Nanobody design against a Streptomyces PPOX class F420-dependent oxidoreductase

Target oxidoreductase: MTGPPHLAVLTTLLPDGHPQSHVVWVGHEPGRLLVNTERHRAKYRNVLRDSRVTVLLVDGHDPHRFLEVRGAVTEVVGGSAARQHADRLSHAYRGRGYPSESIRTERVVLVIEPLRCLAAQGPSLRTLDAGPRGQGEWSPPRPE

Starting nanobody: EVQLVESGGGLVQAGGSLRLSCVASGIISSDDLMAWYRQPPGNERDWVATIRNERTGYADSVKGRFTVSRDNAKNTLYLQMNSLEPEDTATYYCWDYEDNIWGQGTLVTVSS

Predicted starting complex, target first:
Amino acid sequence: MTGPPHLAVLTTLLPDGHPQSHVVWVGHEPGRLLVNTERHRAKYRNVLRDSRVTVLLVDGHDPHRFLEVRGAVTEVVGGSAARQHADRLSHAYRGRGYPSESIRTERVVLVIEPLRCLAAQGPSLRTLDAGPRGQGEWSPPRPE
Amino acid sequence: EVQLVESGGGLVQAGGSLRLSCVASGIISSDDLMAWYRQPPGNERDWVATIRNERTGYADSVKGRFTVSRDNAKNTLYLQMNSLEPEDTATYYCWDYEDNIWGQGTLVTVSS
Repeated sequence: MTGPPHLAVLTTLLPDGHPQSHVVWVGHEPGRLLVNTERHRAKYRNVLRDSRVTVLLVDGHDPHRFLEVRGAVTEVVGGSAARQHADRLSHAYRGRGYPSESIRTERVVLVIEPLRCLAAQGPSLRTLDAGPRGQGEWSPPRPE
Repeated sequence: EVQLVESGGGLVQAGGSLRLSCVASGIISSDDLMAWYRQPPGNERDWVATIRNERTGYADSVKGRFTVSRDNAKNTLYLQMNSLEPEDTATYYCWDYEDNIWGQGTLVTVSS
């Protein structure tokens, strides 16, 4: 990923189905989005109960440019891989590693499979098929 | 209009094995994202395993012991559960992402 990464909004579902939005750092790998969190956080507990999520990525310079990704958490990665991922995200967003003193419970990576994407650019909205297997290659929007 | 029906639950001793089945009444494809969840007595529902195409994912508590698989010709999702422990006691639910459809559940009881 080139340029500064965008903050994202992750929406998860509370026990009664009400949506809850969380401001998160987002990473990626081919065809998937990655969110790093801790086991005590609501976003972690919510996705274990109902894995459906929405991720909204808004352009940092033009708020009318955005990508809405609808999908599900399909994998949860813990241990040293998740700790290293937290450091990589911290470096990308703040230029330094994630401070250990800020960690209260185990770091985990929520691996999100995109299944439907809606992209806005100017006045136009466009629905994209899921992931890189749809029309052309999917990738997260580049930061501007 | 997919309906999901789970079966294969029952009483088993710790260390034992069970295979759960989830039969879909409509046509499913390998590109459909499907999952198993479980709800232990008196607790919240927990994700167990997910499958889409050949890609699978597992909760840490079941990795290496449980295997999710699918037979698209039979419209059936499976969960092979090995090395069962009492904490695996729960009602197991099959779930389909596209329509957000849940089965009625099948009870698994693991005794020591």

The site combines an arginine-rich stretch of the target (R39, R49, R52) with strands carrying T74, E113 and L115, and a loop containing R133. The binder's framework supplies much of the interface: Y37, R45 and W47 hydrogen bond to target S51, R49 and L48, while E44 and D60 form salt bridges with target R49 and R39. Numbering is sequential along each chain. All structures are predicted, and the binding outcomes are computed from their interfaces rather than measured.

1. The first variant combines L33F, G57F and Y97F. Binder L33 in CDR1 rests on target L115, G57 in CDR2 grazes target T74, and Y97 in CDR3 lies across target R52, G71, A72 and L115. By the model, this variant is far less likely to bind than the start. No reliable pose emerges, so crowding by the added rings and loss of the tyrosine hydroxyl are only possible causes.

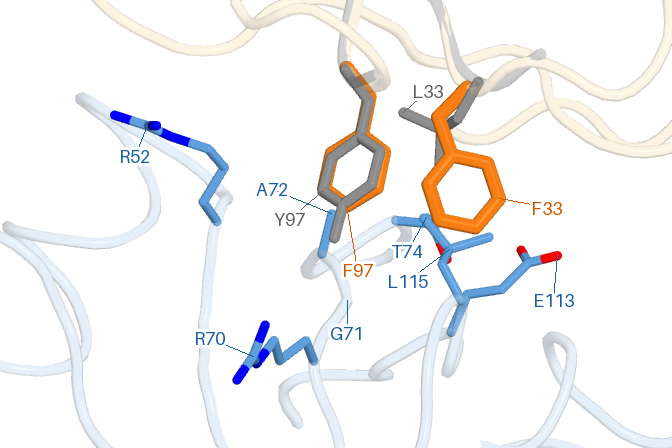
Y97F and L33F on the earlier pose near target R52 and L115, with old side chains gray, new ones orange and target residues blue. The close-ups each come from a single predicted structure, whose polar contacts are dashed; only those that persist from model to model count as bonds in the text.

2. L33E comes with R55Y, which replaces a CDR2 arginine that pairs with target E113 and lies against target R32. The substitutions are expected to reduce affinity sharply. The model cannot place the binder confidently, plausibly because a salt bridge disappears while a charge arrives beside nonpolar target L115.

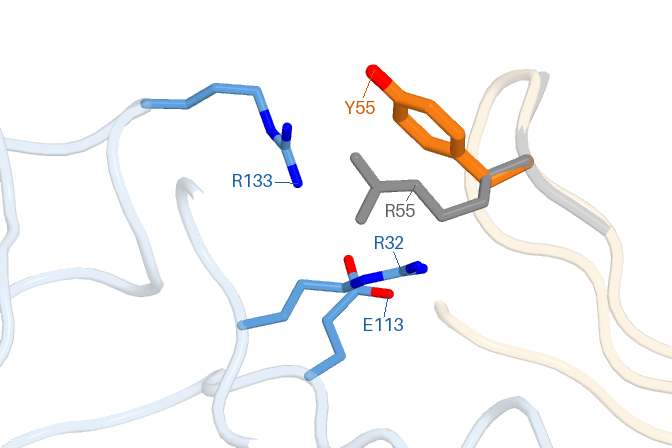
R55Y overlaid on the earlier pose, with target R32, E113 and R133.

3. L33Y, N53D and R55G alter the leucine on target L115, a CDR2 asparagine brushing target R133, and the arginine paired with target E113. Binding becomes much less likely, by the model, and the new contacts are uncertain. Aspartate could complement target R133, but perhaps too weakly to offset the missing arginine or bulkier ring.

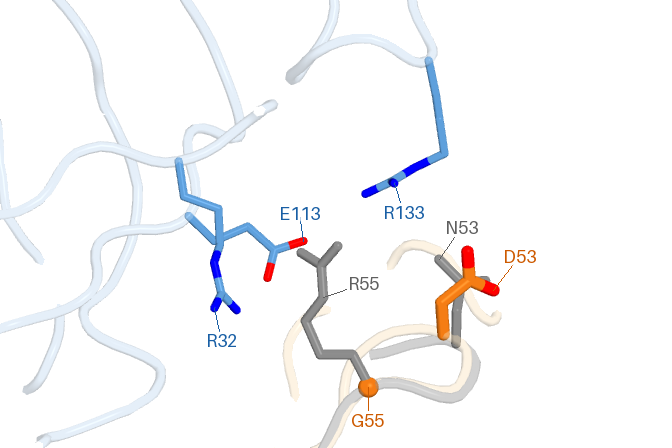
R55G and N53D on the earlier pose, near target R32, E113 and R133.

4. R55L, Y97H and E98D change the partner of target E113, the ring on target R52, and a CDR3 glutamate that pairs with target R116. A large reduction in affinity is expected. With no dependable structure, the inference is that leucine cannot replace the charge pair and histidine may cover less surface than tyrosine.

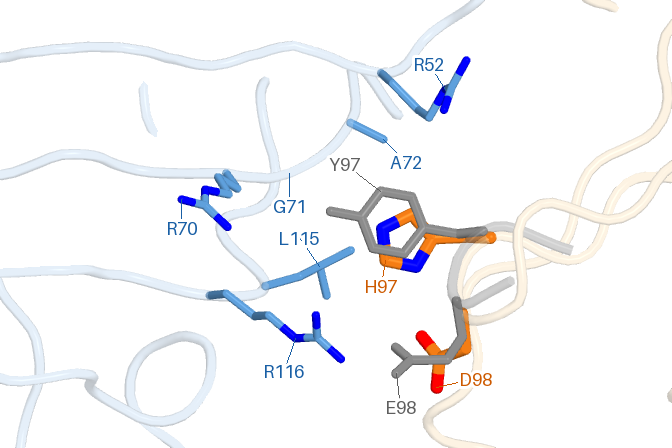
Y97H and E98D on the earlier pose, beside target R52, L115 and R116.

5. L33R accompanies R52N in CDR2. Both original residues touch target L115, and binder R52 also forms a salt bridge with target E113. The model makes this variant far less likely to bind and leaves its position unresolved. Moving the positive charge may sacrifice both the nonpolar contact and the bridge.

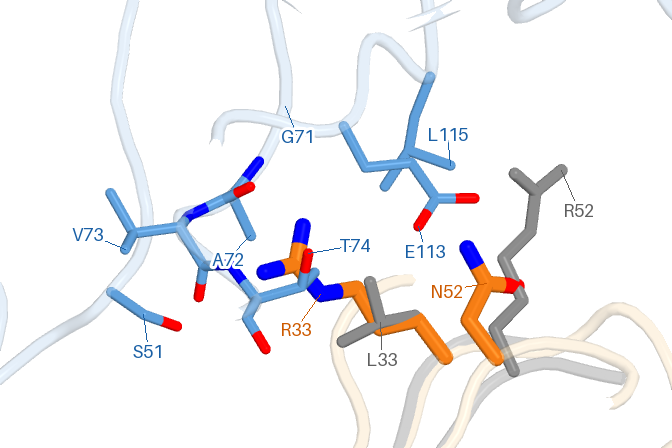
R52N and L33R on the earlier pose, with target T74, E113 and L115.

6. N53G and G57V replace CDR2 residues that only skim target R133 and T74, respectively. Affinity is expected to fall steeply. No convincing complex is predicted, and such light contacts do not explain the loss. Adding one glycine and removing another might change the loop's preferred shape.

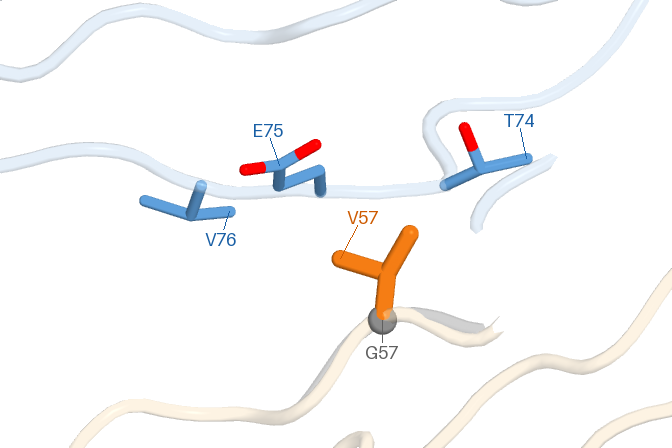
G57V overlaid on the earlier pose, beside target T74, E75 and V76.

7. G57V now joins Y97R and E98D, at binder positions facing target T74, R52 and R116. This combination is much less likely to bind, by the model. Its pose is uncertain, though replacing an aromatic ring with a positive charge beside target R52 could be unfavorable.

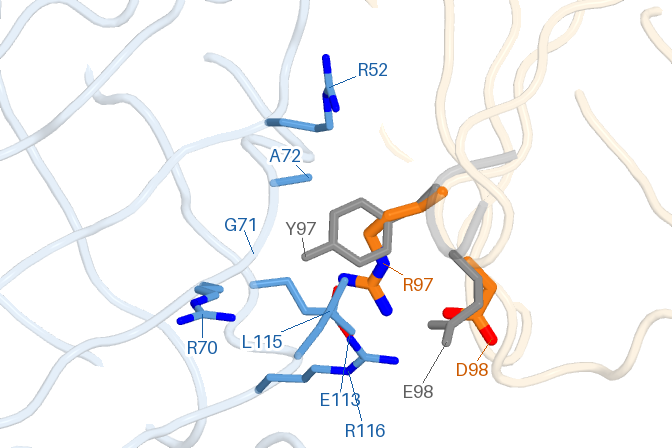
Y97R and E98D on the earlier pose, near target R52, R70 and R116.

8. L33A shortens the side chain on target L115, and R52Y replaces a binder arginine paired with target E113. Together they are expected to reduce affinity greatly, leaving the start as the best design so far. New contacts cannot be assigned, but lost nonpolar surface and a lost salt bridge are both plausible costs.

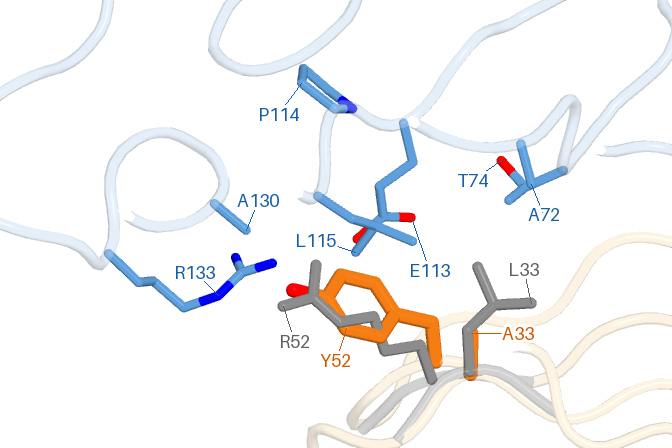
R52Y and L33A on the earlier pose, with target E113, L115 and R133.

9. S30D and D31N shift a negative charge one place along CDR1. Binder S30 has no consistent target contact, and D31 just reaches target R133. This variant is more likely to bind, by the model, and both substitutions carry forward in the best design so far. Binder N31 now rests against target P132, while D30 still has no steady partner. A neutral amide may sit more comfortably against proline than a carboxylate does, although neither substitution is tested alone.

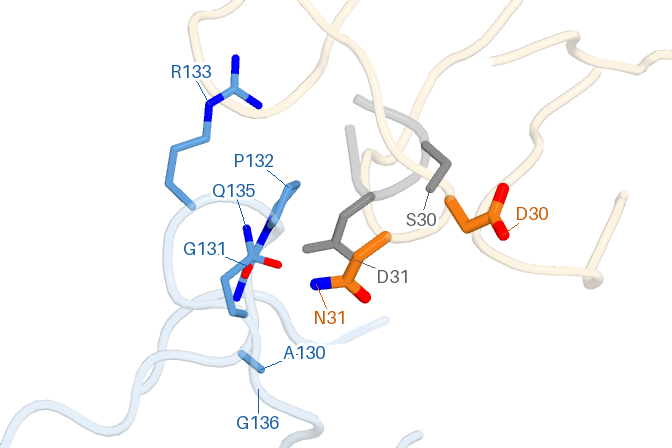
D31N and S30D with target G131, P132 and R133.

10. T50V and Y97F each remove a hydroxyl, from the CDR2 threonine against target T74 and the tyrosine across target R52 and A72. Relative to the updated design, the expected effect is a large loss of affinity. No pose is trustworthy. Since both substitutions roughly preserve shape, at least one hydroxyl may matter.

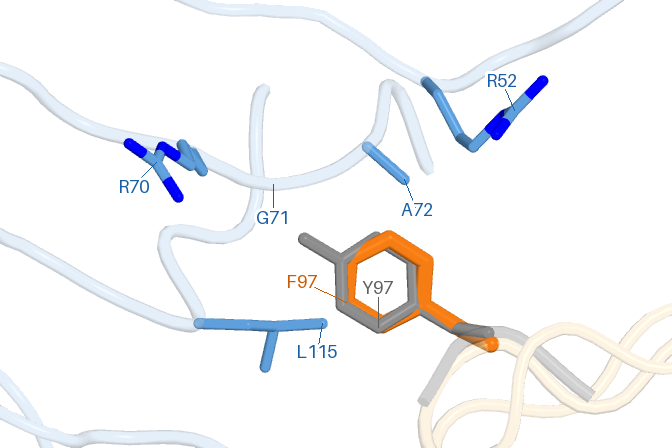
Y97F on the earlier pose, beside target R52, A72 and L115.

11. N31D, L33K and T50S change the binder's contacts with target P132, with T74 and L115, and with T74, respectively. By the model, binding is far less likely, and the arrangement is unclear. Two charges beside largely nonpolar contacts, plus a missing methyl group, may weaken the packing.

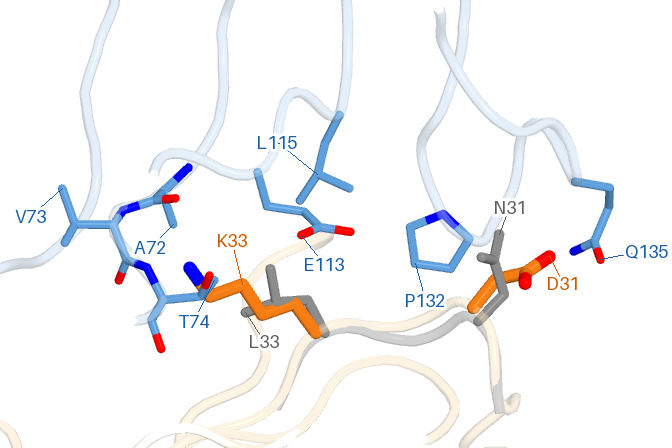
N31D and L33K on the earlier pose, with target T74, L115 and P132.

12. D32E lengthens a CDR1 acid paired with target R133, while N100L replaces a CDR3 amide lying against target R52. The pair is expected to reduce affinity substantially. The model settles on no clear pose. Glutamate might misalign the charge pair, or leucine might suit the arginine's polar end poorly.

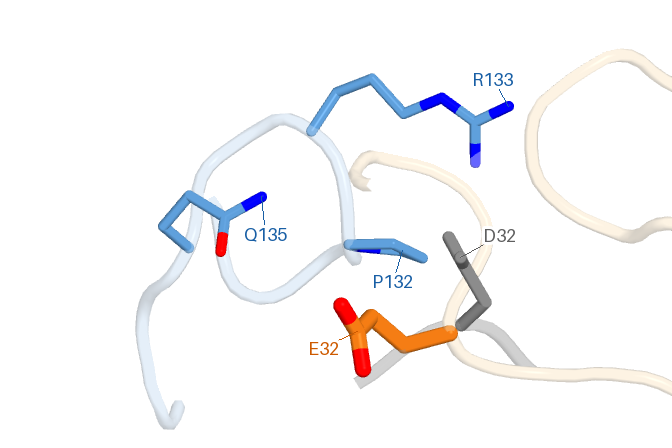
D32E on the earlier pose, near target P132, R133 and Q135.

13. N31P and Y97S replace the asparagine on target P132 and the tyrosine spanning target R52, G71, A72 and L115. The result is much less likely to bind, by the model. Its contacts are unresolved, but serine probably leaves the ring's space unfilled, and proline may constrain CDR1.

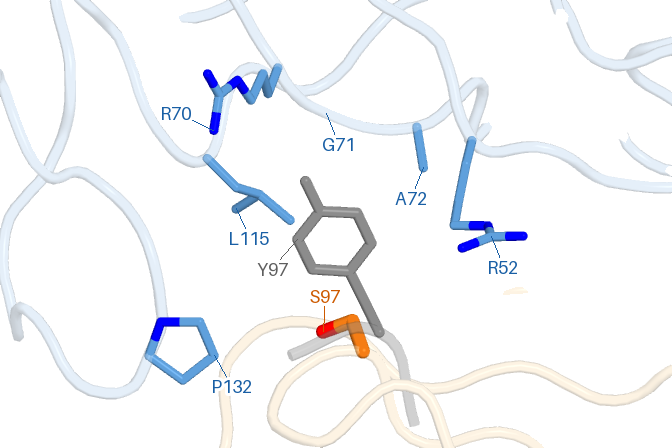
Y97S on the earlier pose, with target R52, A72 and L115.

14. D32W, L33H and N100Y put rings at binder positions that meet target R133, the T74 and L115 patch, and R52. Expected affinity drops markedly. The binder has no reliable placement, perhaps because the rings crowd the interface or because a salt bridge is lost.

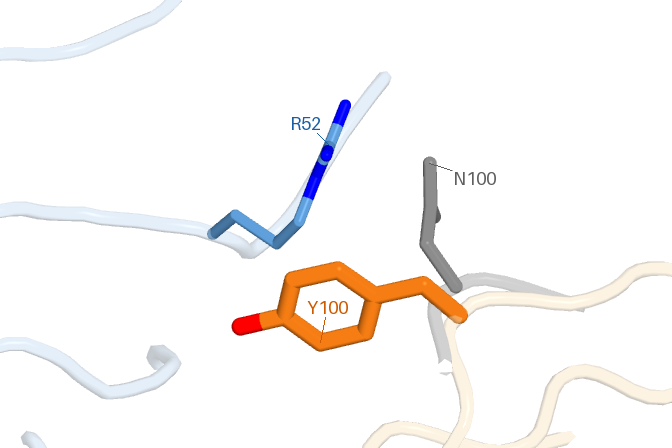
N100Y overlaid on the earlier pose, beside target R52.

15. G57Y, W95P and Y97N replace the glycine near target T74 and both CDR3 aromatics on target R52. The model finds binding far less likely, so variant 9 remains the best design so far. No firm structure results. Losing both rings may strip away packing, while proline could distort the base of CDR3 and tyrosine could crowd position 57.

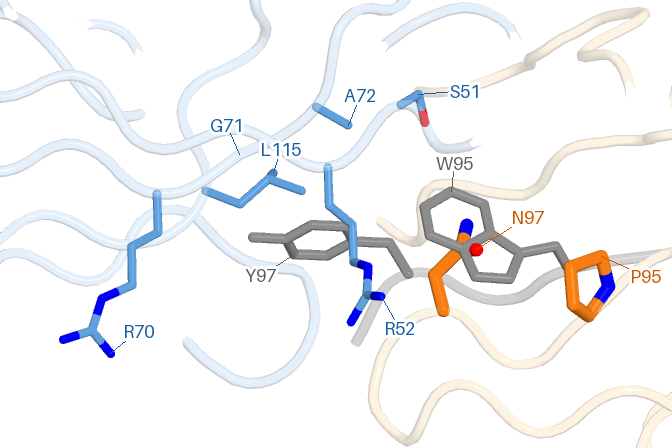
Y97N and W95P on the earlier pose, near target S51, R52 and A72.

16. G57S, W95M and E98R change the glycine grazing target T74, the tryptophan on target R52, and the glutamate that pairs with target R116 and touches R133. They are expected to enhance affinity greatly, and all three are kept. Binder S57 hydrogen bonds to the backbone of target T74 and touches E75, M95 maintains contact with target R52, and R98 lies against target R133 despite their like charges. Binder Y37 and R45 gain packing around target R49, while binder R52 loses its packing on target E113 and L115, and Y97 leaves target G71. A small hydrogen-bonding group and a flexible methionine may let the binder seat better, but no substitution is isolated, and the contacts do not explain why the charge reversal is tolerated.

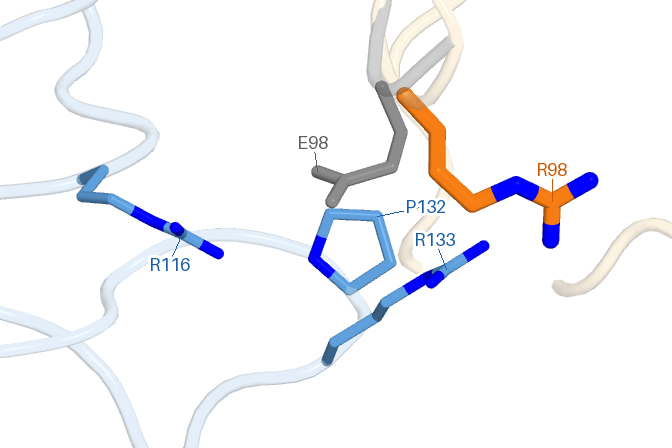
E98R with target R116, P132 and R133.

The best design overall is variant 16, carrying S30D, D31N, G57S, W95M and E98R. By the model it is far more likely to bind than the start, although its predicted interface is only moderately confident.

Final nanobody: EVQLVESGGGLVQAGGSLRLSCVASGIISDNDLMAWYRQPPGNERDWVATIRNERTSYADSVKGRFTVSRDNAKNTLYLQMNSLEPEDTATYYCMDYRDNIWGQGTLVTVSS

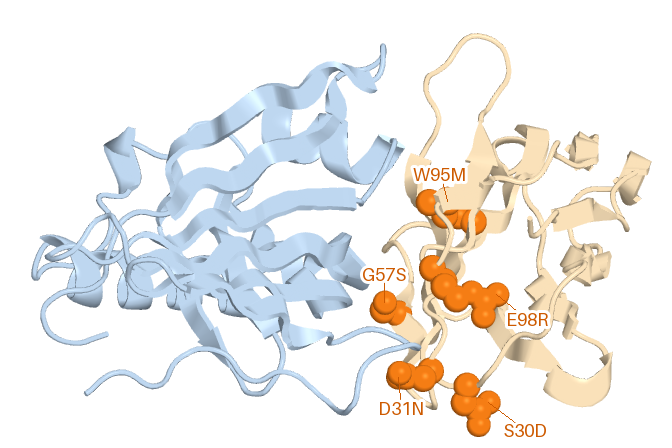
The final complex, with the target pale blue, the binder pale orange and side chains that differ from the start as orange spheres.

The predictions favor a binder whose framework holds the target's L48 to S51 stretch through Y37, R45 and W47, with acids at 44 and 60 for target R49 and R39. These binder positions are never varied, so their importance is inferred from contacts. On the strands, the preferred design has leucine at 33 and threonine at 50 against the target's T74 and L115 patch, arginines at 52 and 55 for target E113, and a small polar serine at 57. Target R52 is met by binder M95, Y97 and N100, which combine packing with hydrogen bonds from Y97 to target S51 and from N100 to target R52. At the target's G131 to R133 loop, neutral binder N31 bonds to the backbone and binder D99 pairs with the arginine.

The predictions disfavor variants that replace binder L33 or Y97, remove either arginine facing target E113, or put a branched or aromatic residue at 57. Every variant changes several positions, so these preferences apply to combinations and remain untested as single substitutions.